# Mutating a minibinder against a metal-responsive regulator

The starting design was a 67-residue minibinder with no dependable placement on its target, a Cd(II)/Pb(II)-responsive transcriptional regulator from Pseudomonadota. Every structure and binding outcome here came from computation rather than experiment.

Target sequence: MRIGELAQSCCVDADTIRFYEKRGLLPPPQRQSNGYRSFDTQHVERLAFIRHCRALDMSLAEIQRLLDAGSHPDADCGDINALIDNHLDTLRQRIASMQALEQQLQALRSRCGEHRAVEACGILNELTAVAIGSVSDGAGVEIGPGADDGAGER

Starting binder: SAELERAARAVLRIFRDPARLGFTEQDIRDAYEVIRDDFPDVTLEELIRRLDDILADPVFRRVLARR

Backbone model:
């Protein structure tokens, strides 16, 4: 099948398929006599695997290591186990960071449980105080990014 | 440069969330070679600079450094 058919079948942009080919994540397609790329069921299965790993938030480097391990059936599975364990640890750290951010926002919200004038607002006073402390220390207090709406949903 | 913005979005579409997933300068170079025929007036240096501007968020870098 041509790249357009593969892209439609796997719900992956043709540019992404070409990138995966260049990166070595996909085997090179056969070339037809007219120069067009010809992809087969092996490419469909490989793309589905890559898509699944990406949905688990795996990096391209991690996916490459899984694909390399799969090419060596006699290799020790310990490298695969270590890769998955490291990925789980990364995910646990991200979860803990999001939980810590949630607790900070809850504490901030609780400082102003009633309607008050903005000058008396505990939330604004706390954010201002932390910002001033960060400037004098040179160590920034980082507020969570406003771009966690999933940039890939479009 | 509208063409530069479109080229940057095409690269970001390839990676979905490169700031979270360890997107490297080499990955940008590889993606540029894939898309360069569609954006003939966009240089690699302009694209790298624009993507660095888009991805330069200290909060994301802190989160990613821990992951």
């Amino acid at each position: 099948m041509r790249i357009g058919e593969l892209a439609q079948s796997c719900c992956v942009d043709a540019d992404t398929i070409r990138f995966y080919e260049k990166r070595g994540l996909l085997p090179p397609p056969q070339r037809q006599s007219n120069g067009y790329r010809s992809f087969d069921t092996q490419h469909v299965e490989r793309l589905a695997f890559i898509r699944h790993c990406r949905a688990l938030d795996m990096s391209l480097a991690e996916i490459q290591r899984l694909l390399d391990a799969g090419s060596h059936p006699d290799a020790d599975c310990g490298d695969i186990n270590a890769l998955i364990d490291n990925h789980l640890d990364t995910l646990r750290q991200r979860i803990a960071s999001m939980q810590a951010l949630e607790q900070q926002l809850q504490a901030l919200r609780s400082r102003c449980g009633e309607h008050r004038a903005v000058e008396a607002c505990g939330i604004l006073n706390e954010l201002t105080a932390v910002a001033i402390g960060s400037v004098s220390d040179g160590a920034g207090v980082e507020i969570g990014p406003g771009a966690d709406d999933g940039a890939g949903e479009r | 440069s509208a063409e530069l913005e479109r080229a940057a979005r095409a690269v970001l579409r390839i990676f979905r969330d490169p700031a979270r997933l360890g997107f490297t300068e080499q990955d940008i170079r590889d993606a540029y070679e894939v898309i360069r025929d569609d954006f003939p007036d966009v240089t690699l240096e302009e694209l790298i600079r624009r993507l660095d501007d888009i991805l330069a968020d200290p909060v994301f870098r802190r989160v990613l450094a821990r992951r």

Each round mutated the best design up to that point, called the parent. Mutations always refer to the binder.

## Round 1: I14M

I14M replaced a branched side chain in helix 1 with a flexible one. In the unplaced parent, I14 had no identifiable partners. With the mutation applied, predicted binding weakened. The variant also lacked a credible pose, so no contact could explain the decline.

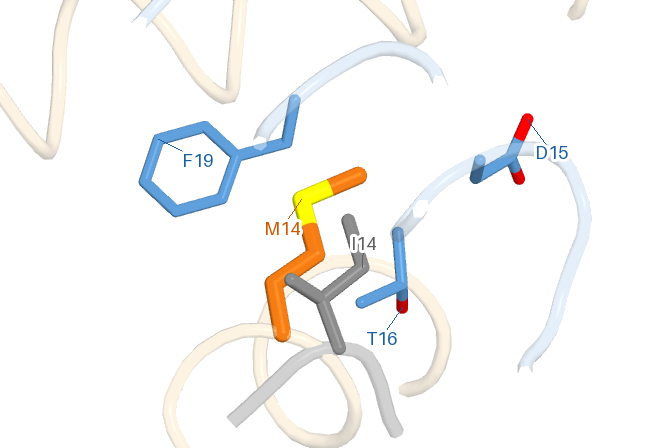
I14M beside target D15, T16 and F19, with the old side chain gray, the new one orange and target residues blue. Only one of the repeated predictions is pictured each time, with dashes for its possible hydrogen bonds; only those that persist from model to model count as bonds in the text.

## Round 2: P18I/L21D/L55E

P18I changed helix 1, while L21D and L55E put acids in loops; none of the old residues had assignable contacts. The result was probably a far better binder, and it became the parent.

A defined pose appeared, with I18 against target F19, Y20 and L60 and its backbone hydrogen-bonded to target R54. Neither D21 nor E55 engaged the target consistently. Isoleucine plausibly suited this hydrophobic patch, but the mutations arrived together and none could be credited alone.

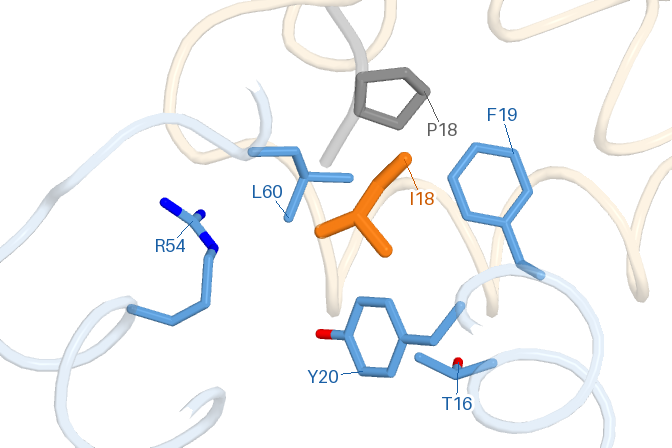
P18I near target T16, F19, Y20, R54 and L60, with the old binder laid onto the new pose.

## Round 3: I14F/I18E/V34A

I14F/I18E/V34A altered both helices. I14 had rested against target D15 and F19, I18 against target F19, Y20 and L60, and V34, in helix 2, against target D15, R18 and F19. The combination was expected to lower affinity sharply.

The defined pose vanished. All the replaced residues had touched target F19, suggesting a disrupted hydrophobic core, though their contributions could not be separated here.

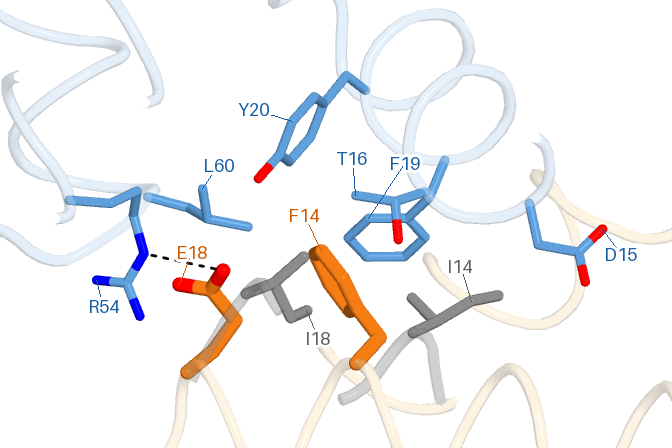
I18E and I14F with target D15, T16, F19, Y20, R54 and L60.

## Round 4: E33D

E33D shortened an acidic side chain in helix 2 that lay against target K22. With it, the binder likely ranked above the parent, and the mutation was kept.

D33 preserved the contact and added a salt bridge to that lysine. The shorter, less flexible side chain probably held its carboxylate in a better position for pairing.

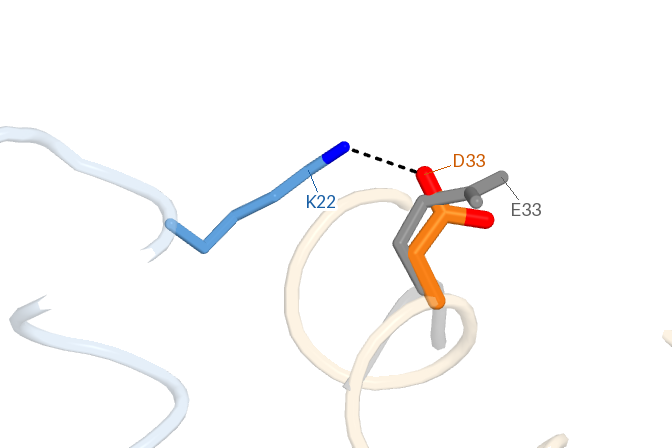
E33D beside target K22.

## Round 5: I18N

I18N put a polar amide where isoleucine had met target F19, Y20 and L60. Carrying it, the binder was probably much weaker than the parent.

N18 hydrogen-bonded to target Y20 and still touched L60, but left F19, and the pose shifted. Binder F15 reached target F19, and binder R20 approached the similarly charged target R94. Binder D17 lost its hold on target T16, and binder D30 its salt bridge to target R23. The new hydrogen bond apparently could not replace hydrophobic burial.

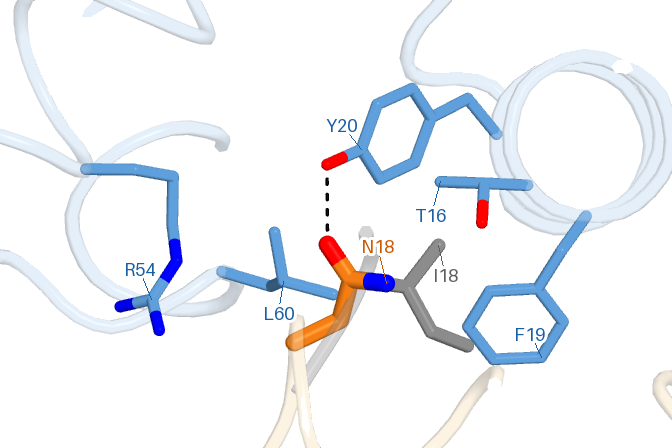
I18N among target T16, F19, Y20, R54 and L60.

## Round 6: I18E

I18E, now alone, introduced a charge into the same contact with target F19, Y20 and L60. On this substitution, predicted binding fell steeply.

The pose moved, leaving E18 against target R54 and L60, away from both aromatic rings. Binder D17 again parted from target T16. Like asparagine, glutamate seemed too polar for this patch.

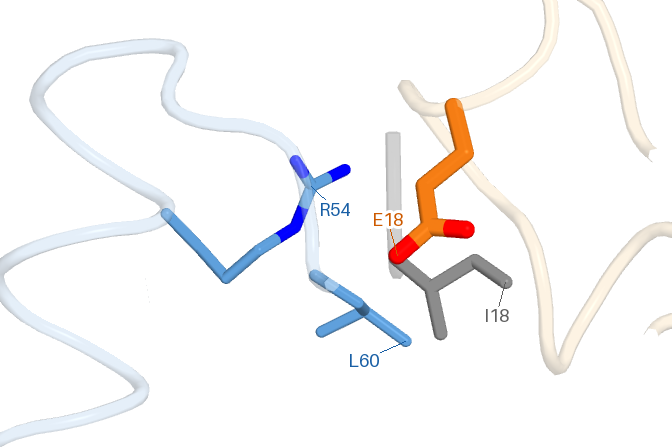
I18E near target R54 and L60, with the old binder laid onto the new pose.

## Round 7: I14G

I14G removed the side chain that lay against target D15 and F19. This was probably a far worse binder.

No reliable placement remained. Glycine offers nothing to cover an aromatic ring and favors helices poorly, so both the interface and helix 1 may have suffered.

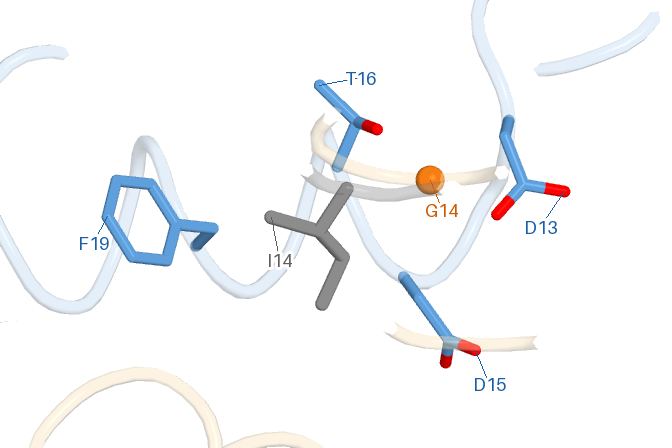
I14G with target D13, D15, T16 and F19, the variant laid onto the parent's pose.

## Round 8: D38A

D38A removed a helix 2 carboxylate that formed a salt bridge with target R18 but also sat near the acidic target D15. It was expected to reduce affinity greatly.

The model no longer settled on a pose. Any relief from repulsion was apparently outweighed by losing the arginine pairing or some other role of the aspartate.

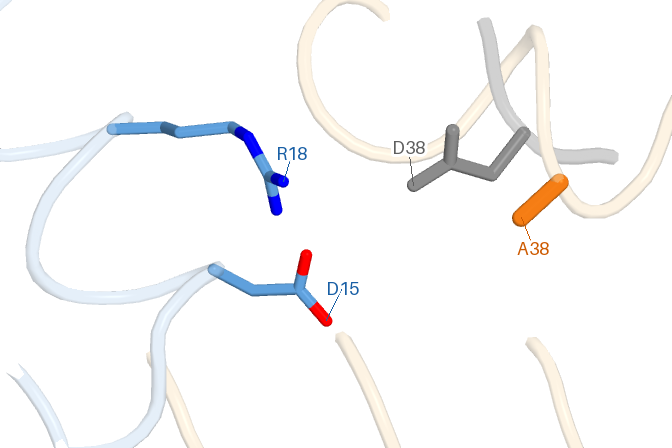
D38A beside target D15 and R18.

## Round 9: V34G

V34G stripped away the valine nestled among target D15, R18 and F19. With this mutation, the binder likely ranked far below the parent.

Its placement became uncertain. Glycine presumably left a gap in the interface while loosening helix 2.

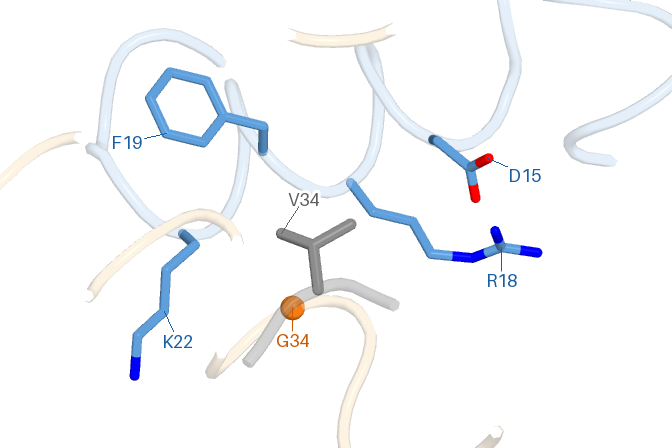
V34G with target D15, R18, F19 and K22.

## Round 10: V34A

V34A, this time alone, left a methyl group where valine had met target D15, R18 and F19. Carrying it, the binder was probably much weaker.

A34 still touched target R18 and F19 but no longer reached D15. Target K22 lost its contact with binder D30 and its salt bridge with binder D33. Because alanine favors helices, missing bulk was a likelier cause than a weakened backbone.

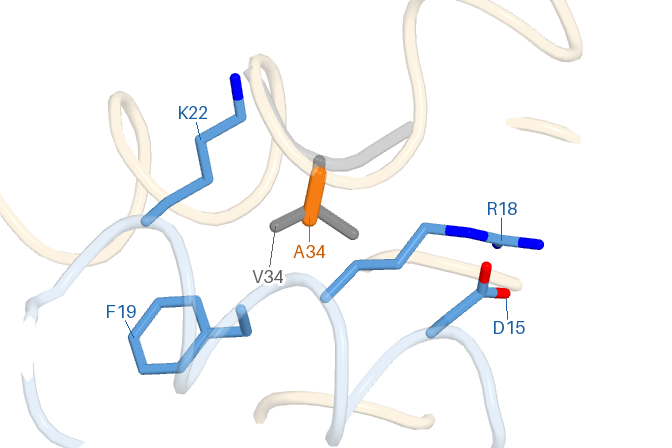
V34A near target D15, R18, F19 and K22, with the old binder laid onto the new pose.

## Round 11: A31R

A31R placed a long, charged side chain in helix 2, where alanine had sat against target F19. With it in place, predicted binding weakened drastically.

The variant had no trustworthy pose. The alanine probably allowed the helix to approach the ring closely, leaving little room for arginine and a poor environment for its charge.

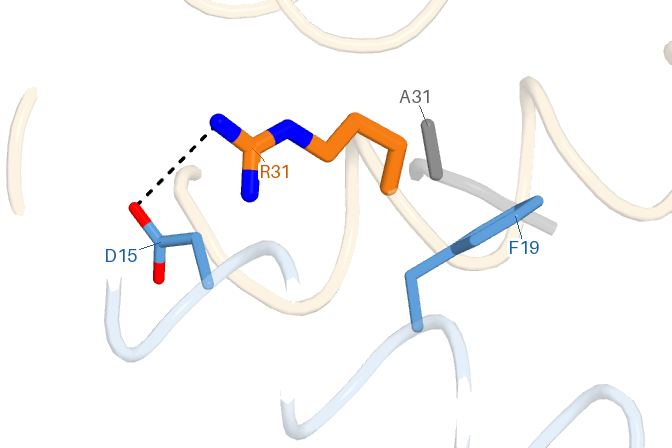
A31R near target D15 and F19.

## Round 12: V34Y

V34Y put a large aromatic group in place of the valine contacting target D15, R18 and F19. The result was probably a far poorer binder.

The pose again became unresolved. Together with glycine and alanine, tyrosine suggested a site with narrow size limits, which valine filled without crowding.

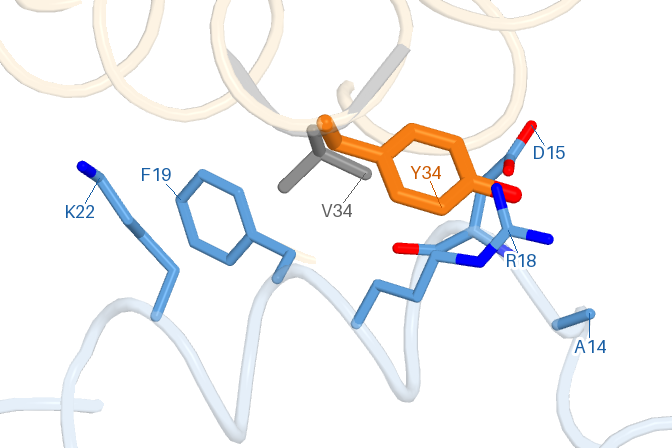
V34Y with target A14, D15, R18, F19 and K22, the variant laid onto the parent's pose.

## Round 13: I35Y

I35Y enlarged a helix 2 residue that only grazed target D15. It was expected to lower affinity substantially.

Y35 leaned on target D15 and hydrogen-bonded to it. Elsewhere, however, binder D17 lost its packing against target T16 and its backbone bond to target R54, while binder D30 lost its salt bridge to target R23. Accommodating the ring seemed to cost more than the local gain was worth.

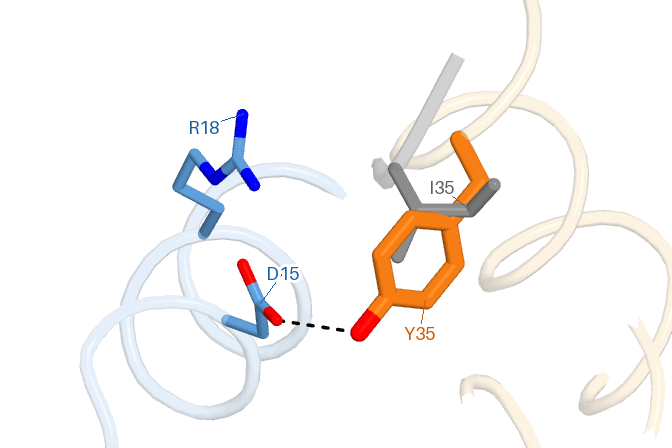
I35Y beside target D15 and R18.

## Round 14: R20M

R20M removed the charge from a loop residue that formed a salt bridge with target D57. The variant likely ranked alongside the parent, and it was not kept.

In a shifted pose, M20 and binder F15 met target F19, and binder D30 lay against target R23. The backbone bond to target R54 passed from binder D17 to A19. These gains may have offset the lost salt bridge.

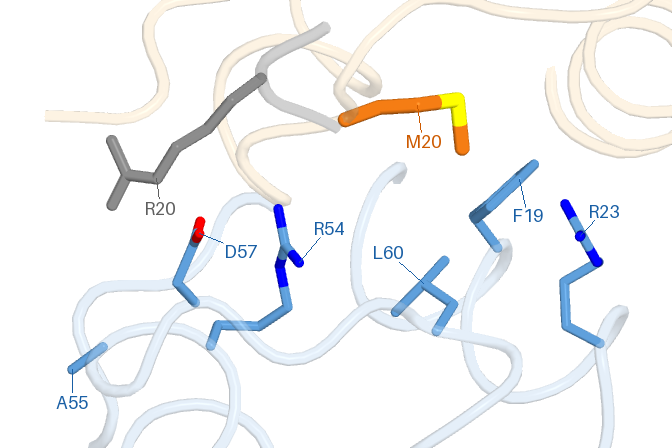
R20M with target F19, R23, R54, A55, D57 and L60.

## Round 15: F15L

F15L reduced a helix 1 side chain that had no persistent contact with the target. Carrying it, the binder was probably stronger, and it became the parent.

L15 made no lasting contact either. Binder R13 now touched target D13, while binder R20 came near the positive target R94. These contacts did not clearly explain the gain, which may have come from altered packing within the binder.

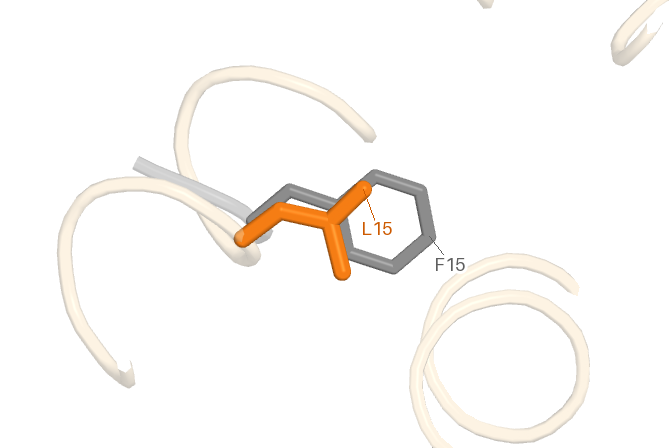
F15L, with no target residue close enough to be drawn.

## Round 16: A19L/Q26N/A31K

A19L/Q26N/A31K changed a loop alanine that brushed target R54, a helix 2 glutamine that brushed target R23, and the alanine against target F19. With these mutations applied, predicted binding dropped sharply.

No convincing pose survived. Lysine at position 31 was a reasonable suspect, given the result with arginine, but it was not tested alone.

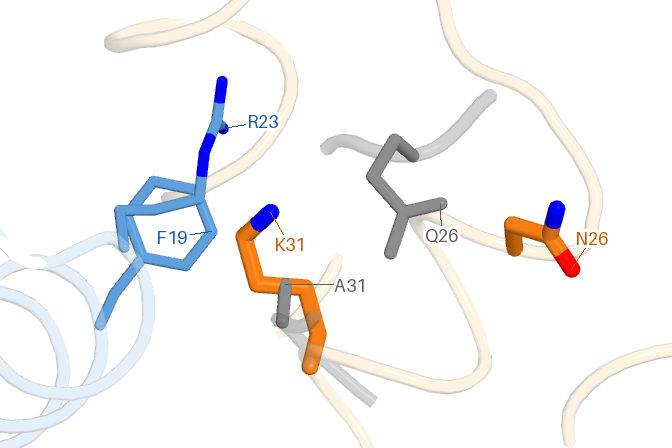
A31K and Q26N near target F19 and R23.

## Round 17: Q26N

Q26N by itself shortened the amide side chain that lightly touched target R23. This was probably a worse binder, though by less than the preceding combination.

N26 retained the glancing contact. Binder A19 gained a backbone bond to target R54, while binder R13 left target D13. The local contacts offered little explanation; asparagine's lower helix propensity may have contributed.

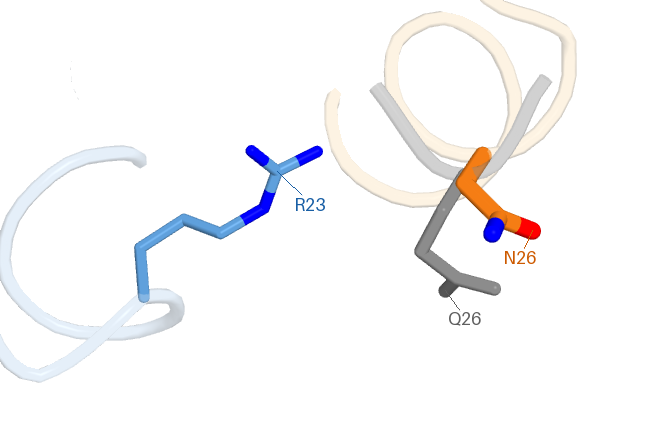
Q26N beside target R23.

## Round 18: D30N

D30N neutralized a helix 2 aspartate that lay against target F19 and K22 and formed a salt bridge with target R23. It was expected to lower affinity considerably.

N30 kept the packing but lost the salt bridge. Binder D27 gained contact with target F19, whereas binder D33 lost its salt bridge to target K22 and binder R13 left target D13. Since the shape hardly changed, the negative charge was probably what mattered.

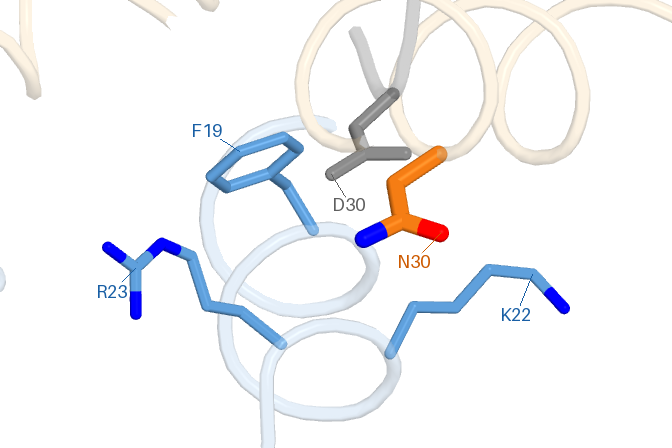
D30N with target F19, K22 and R23.

## The best design

The best design came from round 15 and carried F15L/P18I/L21D/E33D/L55E. It had a confidently modelled interface and was predicted to bind far better than the start.

Final binder: SAELERAARAVLRILRDIARDGFTEQDIRDAYDVIRDDFPDVTLEELIRRLDDIEADPVFRRVLARR

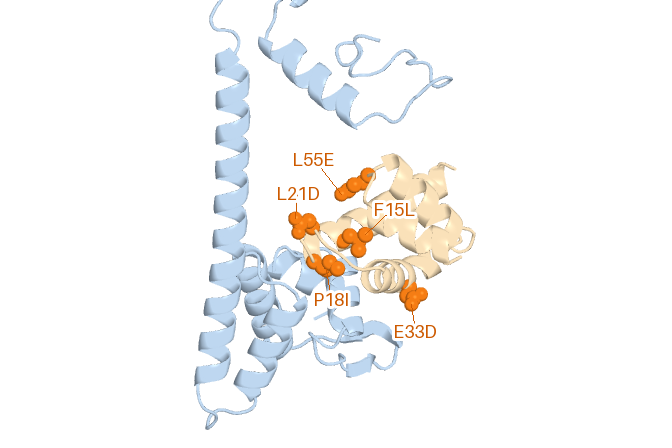
The final complex, with the target pale blue, the binder pale orange and side chains that differ from the start as orange spheres.

## What this target wants

The predictions favored a closely fitted hydrophobic cluster around target F19, supplied by binder I14, I18, A31 and V34. Position 18 suited a nonpolar side chain that also reached target L60, and position 14 did best with isoleucine. Position 31 favored a small, uncharged residue, and position 34 the intermediate bulk of valine.

Around that core, the models favored acids along helix 2 facing the target's basic residues. In the final complex, binder D27 and D30 paired with target R23, and binder D33 with target K22, where aspartate outdid glutamate. Binder D38 also appeared important, although its earlier salt bridge to target R18 was absent from the final model. On helix 1, binder D17 hydrogen-bonded to target T16, and the backbones of binder D17 and I18 bonded to target R54. Binder position 20 tolerated methionine, while leucine at 15 and glutamine at 26 were preferred for less clear reasons.

The predictions argued against polar residues at binder position 18, glycine at 14 or 34, long basic side chains at 31, tyrosine at 34 or 35, and removing the charge at 30 or 38. A new hydrogen bond was a poor trade when it came with the loss of established contacts elsewhere.